User: The target is a nucleotidyltransferase domain-containing protein from Luteolibacter.

Target sequence: MNALFSIHADEIARLCEKHGVLKLSAFGSSVREDFDPETSDVDVIAVFNSTREPGYADRYLDLALSLEQLFGRAVDLLTPGSIRNPHFASTLAQEAVSIYESQDHQAA

Starting nanobody, numbered sequentially along the chain: QVQLVESGGGLVQPGGRLRLSCAASGFTFSLFIMQWYRQSPGTERELVAAISRSGSFTDYGDSVKGRFTISRDNAKTTVYLEMNSLKPEDTATYYCSADNEFDEYWGRGTQVTVSS

Structure prediction before any mutation:
Amino acid sequence: MNALFSIHADEIARLCEKHGVLKLSAFGSSVREDFDPETSDVDVIAVFNSTREPGYADRYLDLALSLEQLFGRAVDLLTPGSIRNPHFASTLAQEAVSIYESQDHQAA
Amino acid sequence: QVQLVESGGGLVQPGGRLRLSCAASGFTFSLFIMQWYRQSPGTERELVAAISRSGSFTDYGDSVKGRFTISRDNAKTTVYLEMNSLKPEDTATYYCSADNEFDEYWGRGTQVTVSS
């Protein structure tokens, strides 16, 4: 796990629980050796427990802003619903590395 | 008003190169993943290339991998497709697409024809 994520693991878990996130994974440069701690954006994909209720858009945006504040840099927050092309979704899922999972998601 | 306007298409010989641009307006460009699709008559629209919001993650269709490069400039609200080593089978209408969690936008396309 990238040191950025392990240093903040407790805060990441708290934010994910607050916003109903079942799983948070890193992708892109965040999971590769070319990650630049000074310039690289943080790329994450979140699985939310629900995406169809009122307030979902606010939860999505609040999580993105909270993660940017936590990491002190731009955060590219995606969900499975952000990626409508199956090839792109599959390629990203193959490279993604889990940084948080809720107990309910792990028990599946 | 949301607009995605593709440009840079045209007629080119096999082995040639083109650079497509897609200028975006009317929405917050940096909050969208950007994609290039293409379609020939009688076929389904297929993914050519995709790029994440920051540009840190890219993906390509198998038939263009190694020949095409997607990039974006969030300050200019523009996504690009650099096409090298063009082949007759690359002949298609090329479409720019913007996606995020809530919205999906499409351009009207630009024609690329690879022919002697």

Expert: All structures and outcomes here are computed predictions, untested by experiment.

User: What happens with the binder mutations Ile33 to Phe, Ser56 to Asn and Glu101 to Leu?

Expert: Ile33 in CDR1 rests against the target's Leu78, Ile83 and Phe88. Ser56 in CDR2 hydrogen-bonds to target Arg32 and Asp43, and Glu101 in CDR3 to target Tyr56, Thr79 and Ser82. The variant ranks far worse, with no reliable pose. Crowding or lost hydrogen bonds could be responsible, but no single mutation can be blamed.

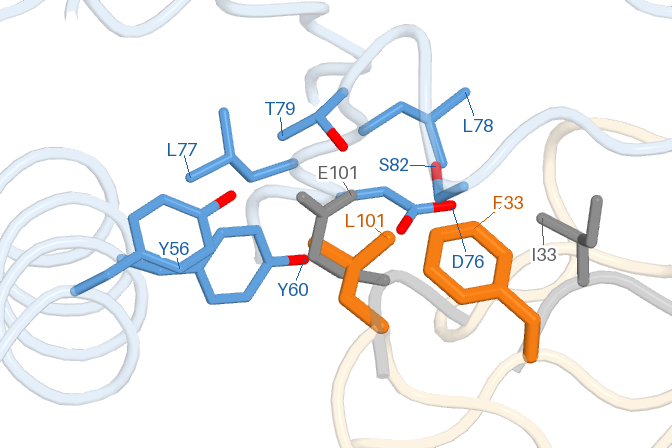
Glu101 to Leu and Ile33 to Phe near Tyr56, Leu78 and Thr79, with old side chains gray, new ones orange and target residues blue. Dashes in these pictures mark polar contacts in a single prediction; the discussion ignores those that don't recur across predictions.

User: And Ser54 to Thr?

Expert: This CDR2 serine touches the target's Asp41 and hydrogen-bonds to Asp43 and Asp76. The variant is predicted to bind worse. Threonine hardly reaches these aspartates, perhaps because its extra methyl keeps the hydroxyl from settling among them.

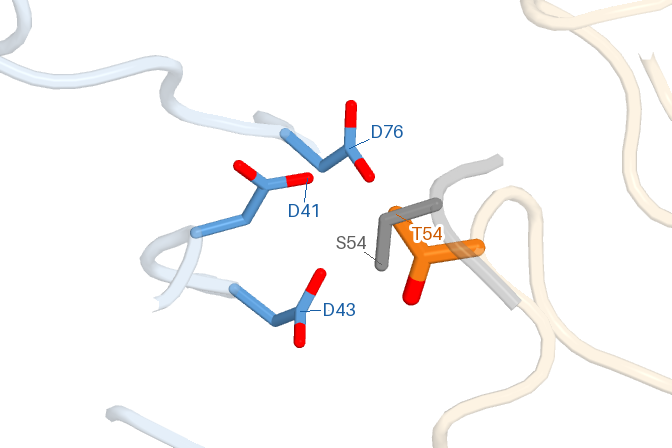
Ser54 to Thr beside target Asp41, Asp43 and Asp76.

User: What about Arg53 to Ile?

Expert: Arg53 forms a salt bridge with the target's Asp76. The variant ranks better and becomes the current lead. Isoleucine lies against target Asp76 and Leu78, and the binder's Glu104 gains a salt bridge to target Arg84. Nonpolar contact with Leu78 may be worth more here than the original charge pair.

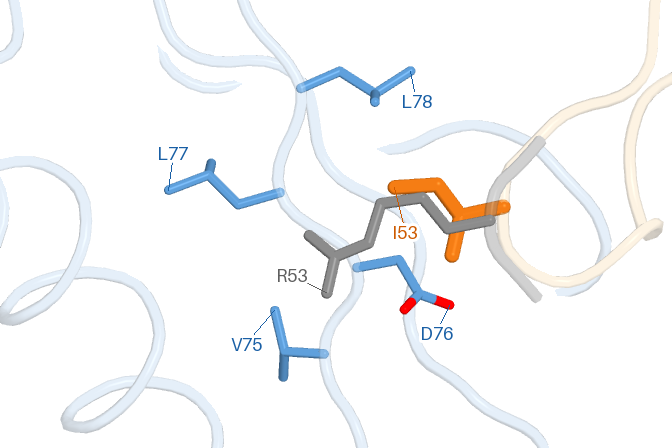
Arg53 to Ile near target Asp76 and Leu78.

User: How does Phe57 to Tyr fare?

Expert: This CDR2 ring nestles among the target's Phe27, Phe88, Thr91, Leu92 and Glu95. Adding the hydroxyl gives a variant that ranks far worse. No dependable pose emerges, so contacts cannot explain why.

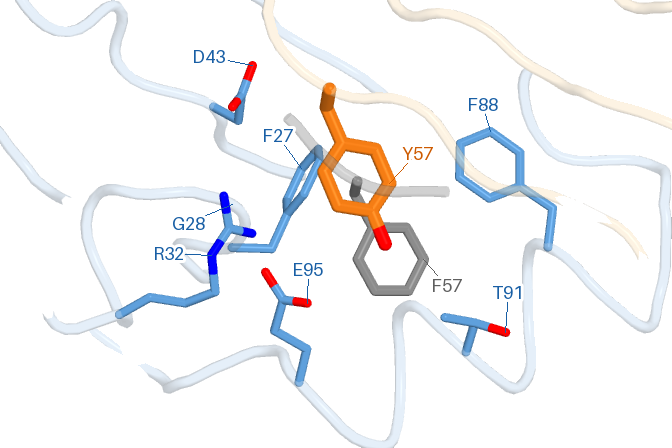
Phe57 to Tyr near target Phe27, Phe88 and Glu95.

User: Suppose Ser56 and Asn100 both become Arg?

Expert: Ser56 bonds to the target's Arg32 and Asp43, while the backbone of Asn100 in CDR3 bonds to target Arg84. The pair is predicted to bind far worse, and the model cannot place the binder with confidence. Bulky positive side chains near target arginines may be the trouble.

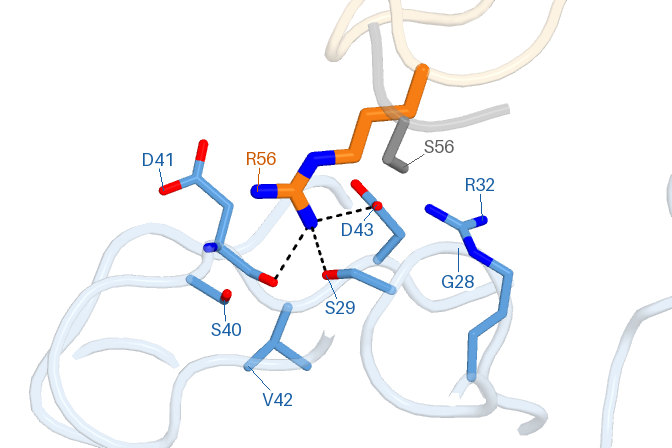
Ser56 to Arg near target Arg32, Asp41 and Asp43.

User: What about Phe57 to Tyr together with Asp59 to Phe and Asn100 to Asp?

Expert: Phe57 and Asn100 sit as before, and Asp59 in CDR2 hydrogen-bonds to the target's His87 and Thr91. This variant ranks far better and takes over as the current lead. Tyr57 hydrogen-bonds to target Glu95, Phe59 covers His87, Phe88 and Thr91, and Asp100 keeps the backbone bond to Arg84. Binder residues 52 to 54 also gain bonds to target Asp76.

A ring plausibly suits the Phe88 surface, and a negative charge the surroundings of Arg84. Since Tyr57 alone ranks far worse, the gain needs at least one of its partners.

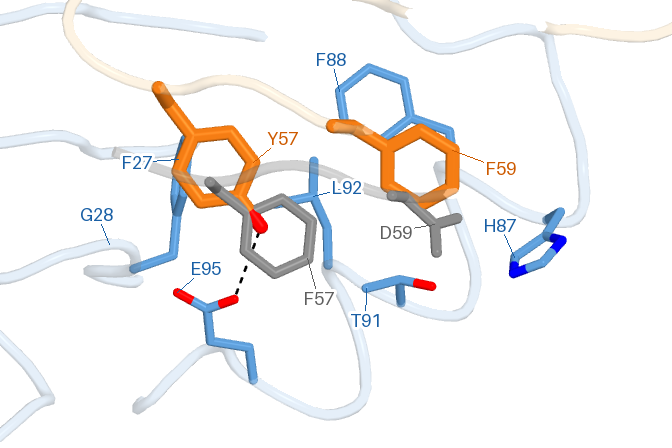
Phe57 to Tyr and Asp59 to Phe against target Phe27, His87, Phe88 and Glu95.

User: And Ile33 to Leu, Glu101 to Pro and Phe102 to Val?

Expert: In the current lead, Ile33 touches the target's Leu78 and Ser82, Glu101 hydrogen-bonds to Thr51, Thr79 and the Gly81 backbone, and Phe102 leans on target Thr51, Arg52 and Tyr56. Predicted binding is far worse. Leu33 trades Leu78 for Phe88, proline cannot make glutamate's side-chain bonds, and valine only grazes the target. Any of these could contribute.

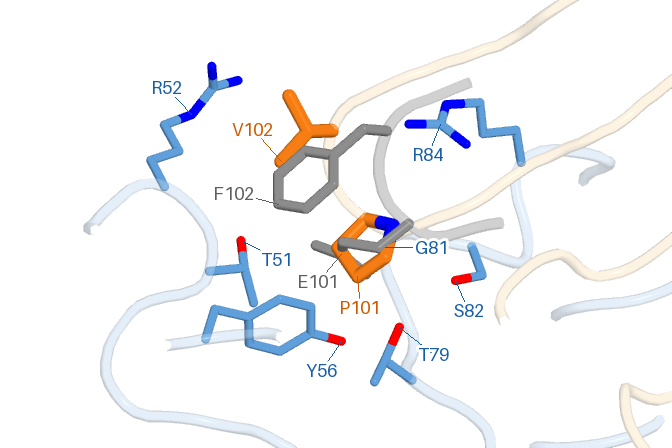
Glu101 to Pro and Phe102 to Val near target Thr51, Tyr56 and Thr79.

User: What do Asp100 to Asn and Glu101 to Met do?

Expert: Both residues bond to the target's Arg84 through their backbones, and Glu101 adds the network just described. The variant ranks far worse. Asn100 keeps its bond, but Met101 merely rests on target Tyr56, Thr79 and Gly81. Losing the network, two negative charges near Arg84, or both probably accounts for it.

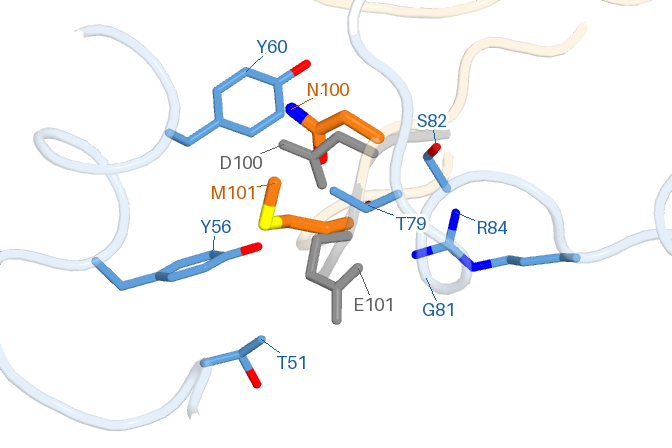
Glu101 to Met and Asp100 to Asn near target Thr51, Thr79 and Arg84.

User: How about Thr58 to Arg with Asp99 to Glu?

Expert: Thr58 in CDR2 has no lasting target contact, while Asp99 in CDR3 forms a salt bridge with the target's Arg84. Together the mutations are predicted to bind worse. Arg58 also stays out of contact, and Glu99 keeps the bridge and adds a bond to Arg84's backbone, so the contacts leave the drop unexplained.

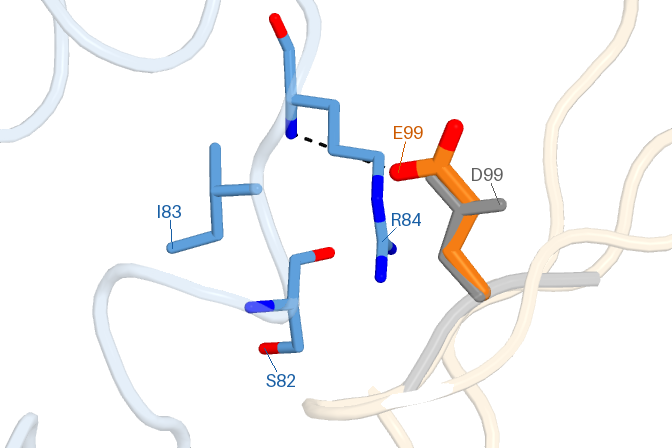
Asp99 to Glu beside target Arg84.

User: What if Ile53 returns to Arg, Tyr57 to Phe and Asp100 to Asn?

Expert: Ile53 touches the target's Leu78 and bonds to Asp76 through its backbone, Tyr57 bonds to Glu95, and Asp100 to Arg84. This combination ranks far worse. Arg53 reaches target Tyr60 and Leu77 but leaves Leu78, Phe57 lacks the Glu95 bond, and Asn100 keeps its backbone bond. Phe59 is still present, so it seems insufficient by itself.

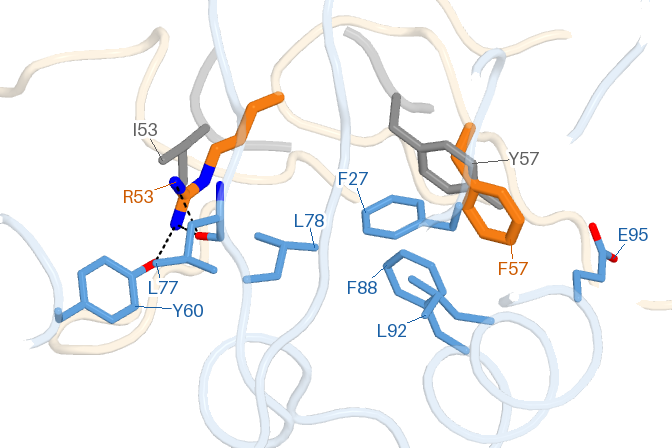
Tyr57 to Phe and Ile53 to Arg near target Tyr60, Leu78, Phe88 and Glu95.

User: And Tyr57 to Leu with Asp100 to Ala?

Expert: Tyr57 spans the target's Phe27, Gly28, Phe88, Leu92 and Glu95, and Asp100 adjoins Arg84. The prediction is for far worse binding. Ala100 retains the backbone bond, but Leu57 misses Gly28 and Glu95, and binder residues 52 to 54 lose bonds to target Asp76. The smaller side chain may seat CDR2 differently, though the lost charge could matter too.

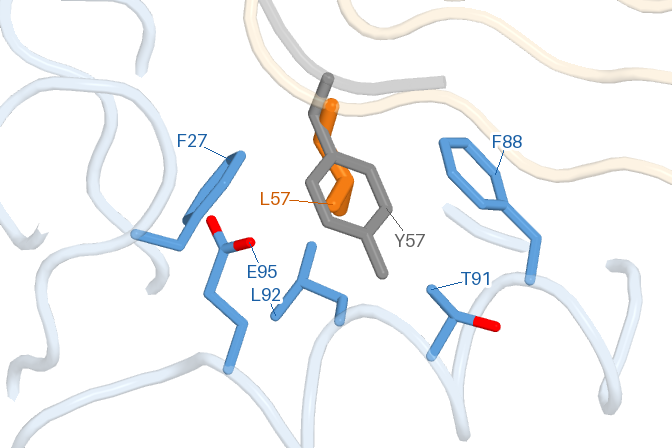
Tyr57 to Leu near target Phe27, Phe88 and Glu95, with the old binder laid onto the new pose.

User: What about Tyr57 to Asn alone?

Expert: That replaces the ring lying against the target's Phe27, Phe88 and Leu92. It ranks far worse, and no trustworthy pose results. Asparagine is probably too small and polar for this largely hydrophobic pocket.

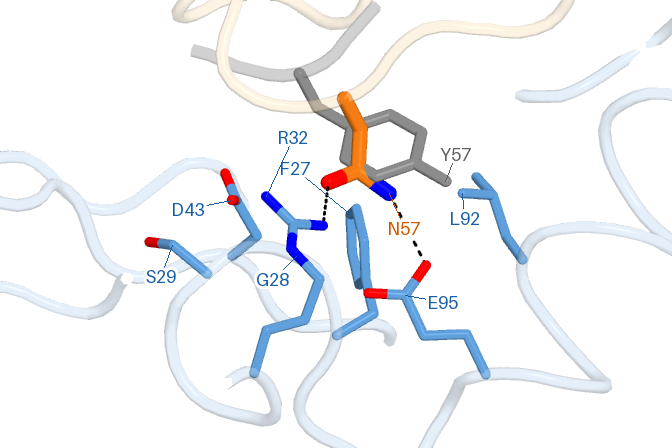
Tyr57 to Asn near target Phe27, Leu92 and Glu95.

User: How do Ile53 to Arg and Glu101 to Thr fare?

Expert: Ile53 contacts the target's Asp76 and Leu78, and Glu101 bonds to Thr51, Thr79, Gly81 and Arg84. The variant is predicted to bind worse. Arg53 keeps both contacts, while Thr101 bonds to target Tyr56, Thr79 and Arg84 but no longer to Thr51 or Gly81. A hydroxyl may partly replace glutamate, though the two effects cannot be separated.

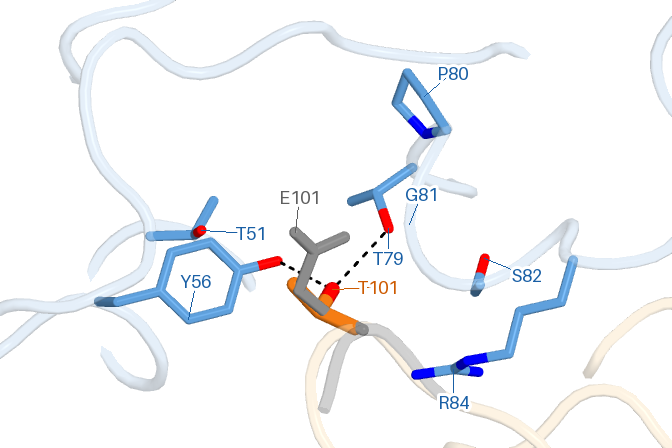
Glu101 to Thr near target Thr51, Tyr56 and Thr79.

User: And Ser52 to Val?

Expert: This CDR2 serine hydrogen-bonds to the target's Asp76. The variant ranks about the same and is not carried forward. Valine instead touches target Phe27, Asp76 and Leu78, which apparently offsets the lost bond.

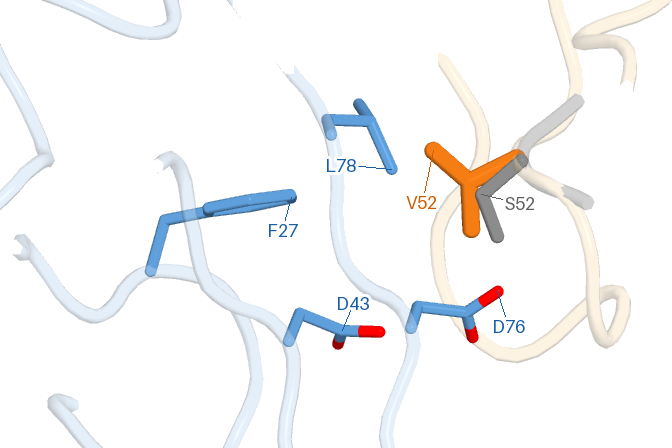
Ser52 to Val near target Phe27, Asp76 and Leu78.

User: What about Leu31 to His, Ile53 to Leu and Tyr57 to Leu?

Expert: Leu31 in CDR1 touches the target's Leu61, Ile53 touches Leu78, and Tyr57 fills the pocket by Glu95. Far worse binding is predicted. His31 makes no stable contact, Leu53 stays on Leu78, and Leu57 again misses Glu95 while neighbouring binder residues lose bonds to target Asp76. That repeated pattern casts suspicion on Leu57 without isolating it.

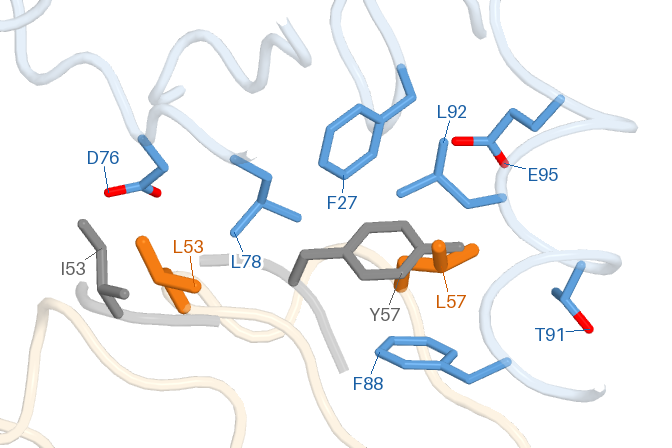
Tyr57 to Leu and Ile53 to Leu near target Asp76, Leu78, Phe88 and Glu95.

User: What does Asp99 to Gln do?

Expert: Asp99 pairs with the target's Arg84. With glutamine, the design ranks worse. The neutral side chain only brushes target Ser82 and Arg84, suggesting that the salt bridge is useful.

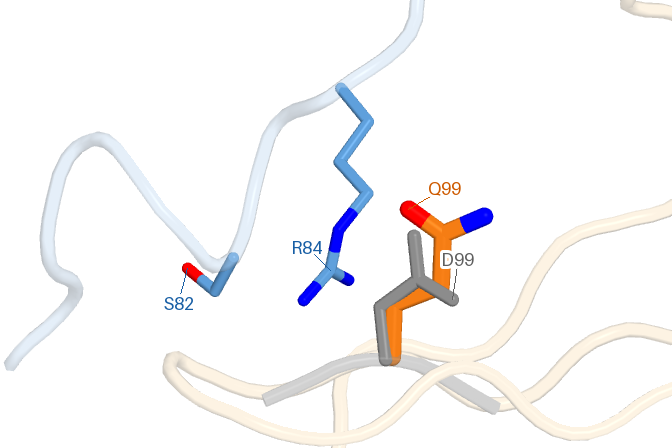
Asp99 to Gln near target Ser82 and Arg84.

User: And Ser52 to Asp with Ile53 to Leu?

Expert: Both residues hydrogen-bond to the target's Asp76, Ile53 through its backbone, and Ile53 also touches Leu78. The variant is predicted to bind better and becomes the current lead. Both new side chains lie against Asp76 and Leu78. That packing may help, but Asp52 sits close to the like charges of target Asp43 and Asp76, so the contacts do not fully explain the gain, and neither mutation can take sole credit.

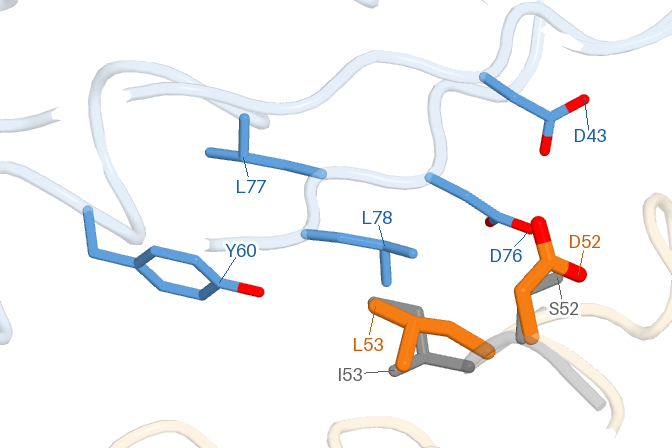
Ile53 to Leu and Ser52 to Asp near target Asp43, Asp76 and Leu78.

User: Which design is best overall?

Expert: The one just described, which carries Asp52, Leu53, Tyr57, Phe59 and Asp100. It ranks far better than the start and has a confidently predicted interface.

Its sequence: QVQLVESGGGLVQPGGRLRLSCAASGFTFSLFIMQWYRQSPGTERELVAAIDLSGSYTFYGDSVKGRFTISRDNAKTTVYLEMNSLKPEDTATYYCSADDEFDEYWGRGTQVTVSS

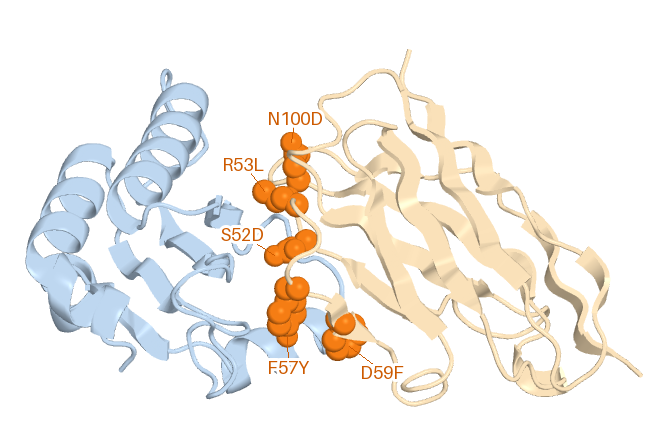
The final complex, with the target pale blue, the binder pale orange and side chains that differ from the start as orange spheres.

User: What does this target want from a binder?

Expert: In CDR2, the predictions favor aromatic residues at 57 and 59 over the target's Phe27, Phe88 and Leu92 patch, with Tyr57 reaching Glu95. Tyrosine is favored only in the designs that also carry Phe59 and Asp100. They also favor an aliphatic residue at 53 against target Leu78, and small serines at 54 and 56 among the target's aspartates. Position 52 is more tolerant.

In CDR3, they favor acidic residues: Asp99 bridging to target Arg84, Asp100 alongside, and Glu101 bonding to target Thr51, Thr79 and Gly81. They disfavor threonine at 54, a nonaromatic residue at 57 and a neutral one at 99. Larger residues at 56 and nonpolar ones at 101 also look worth avoiding, though that evidence comes only from combined mutations.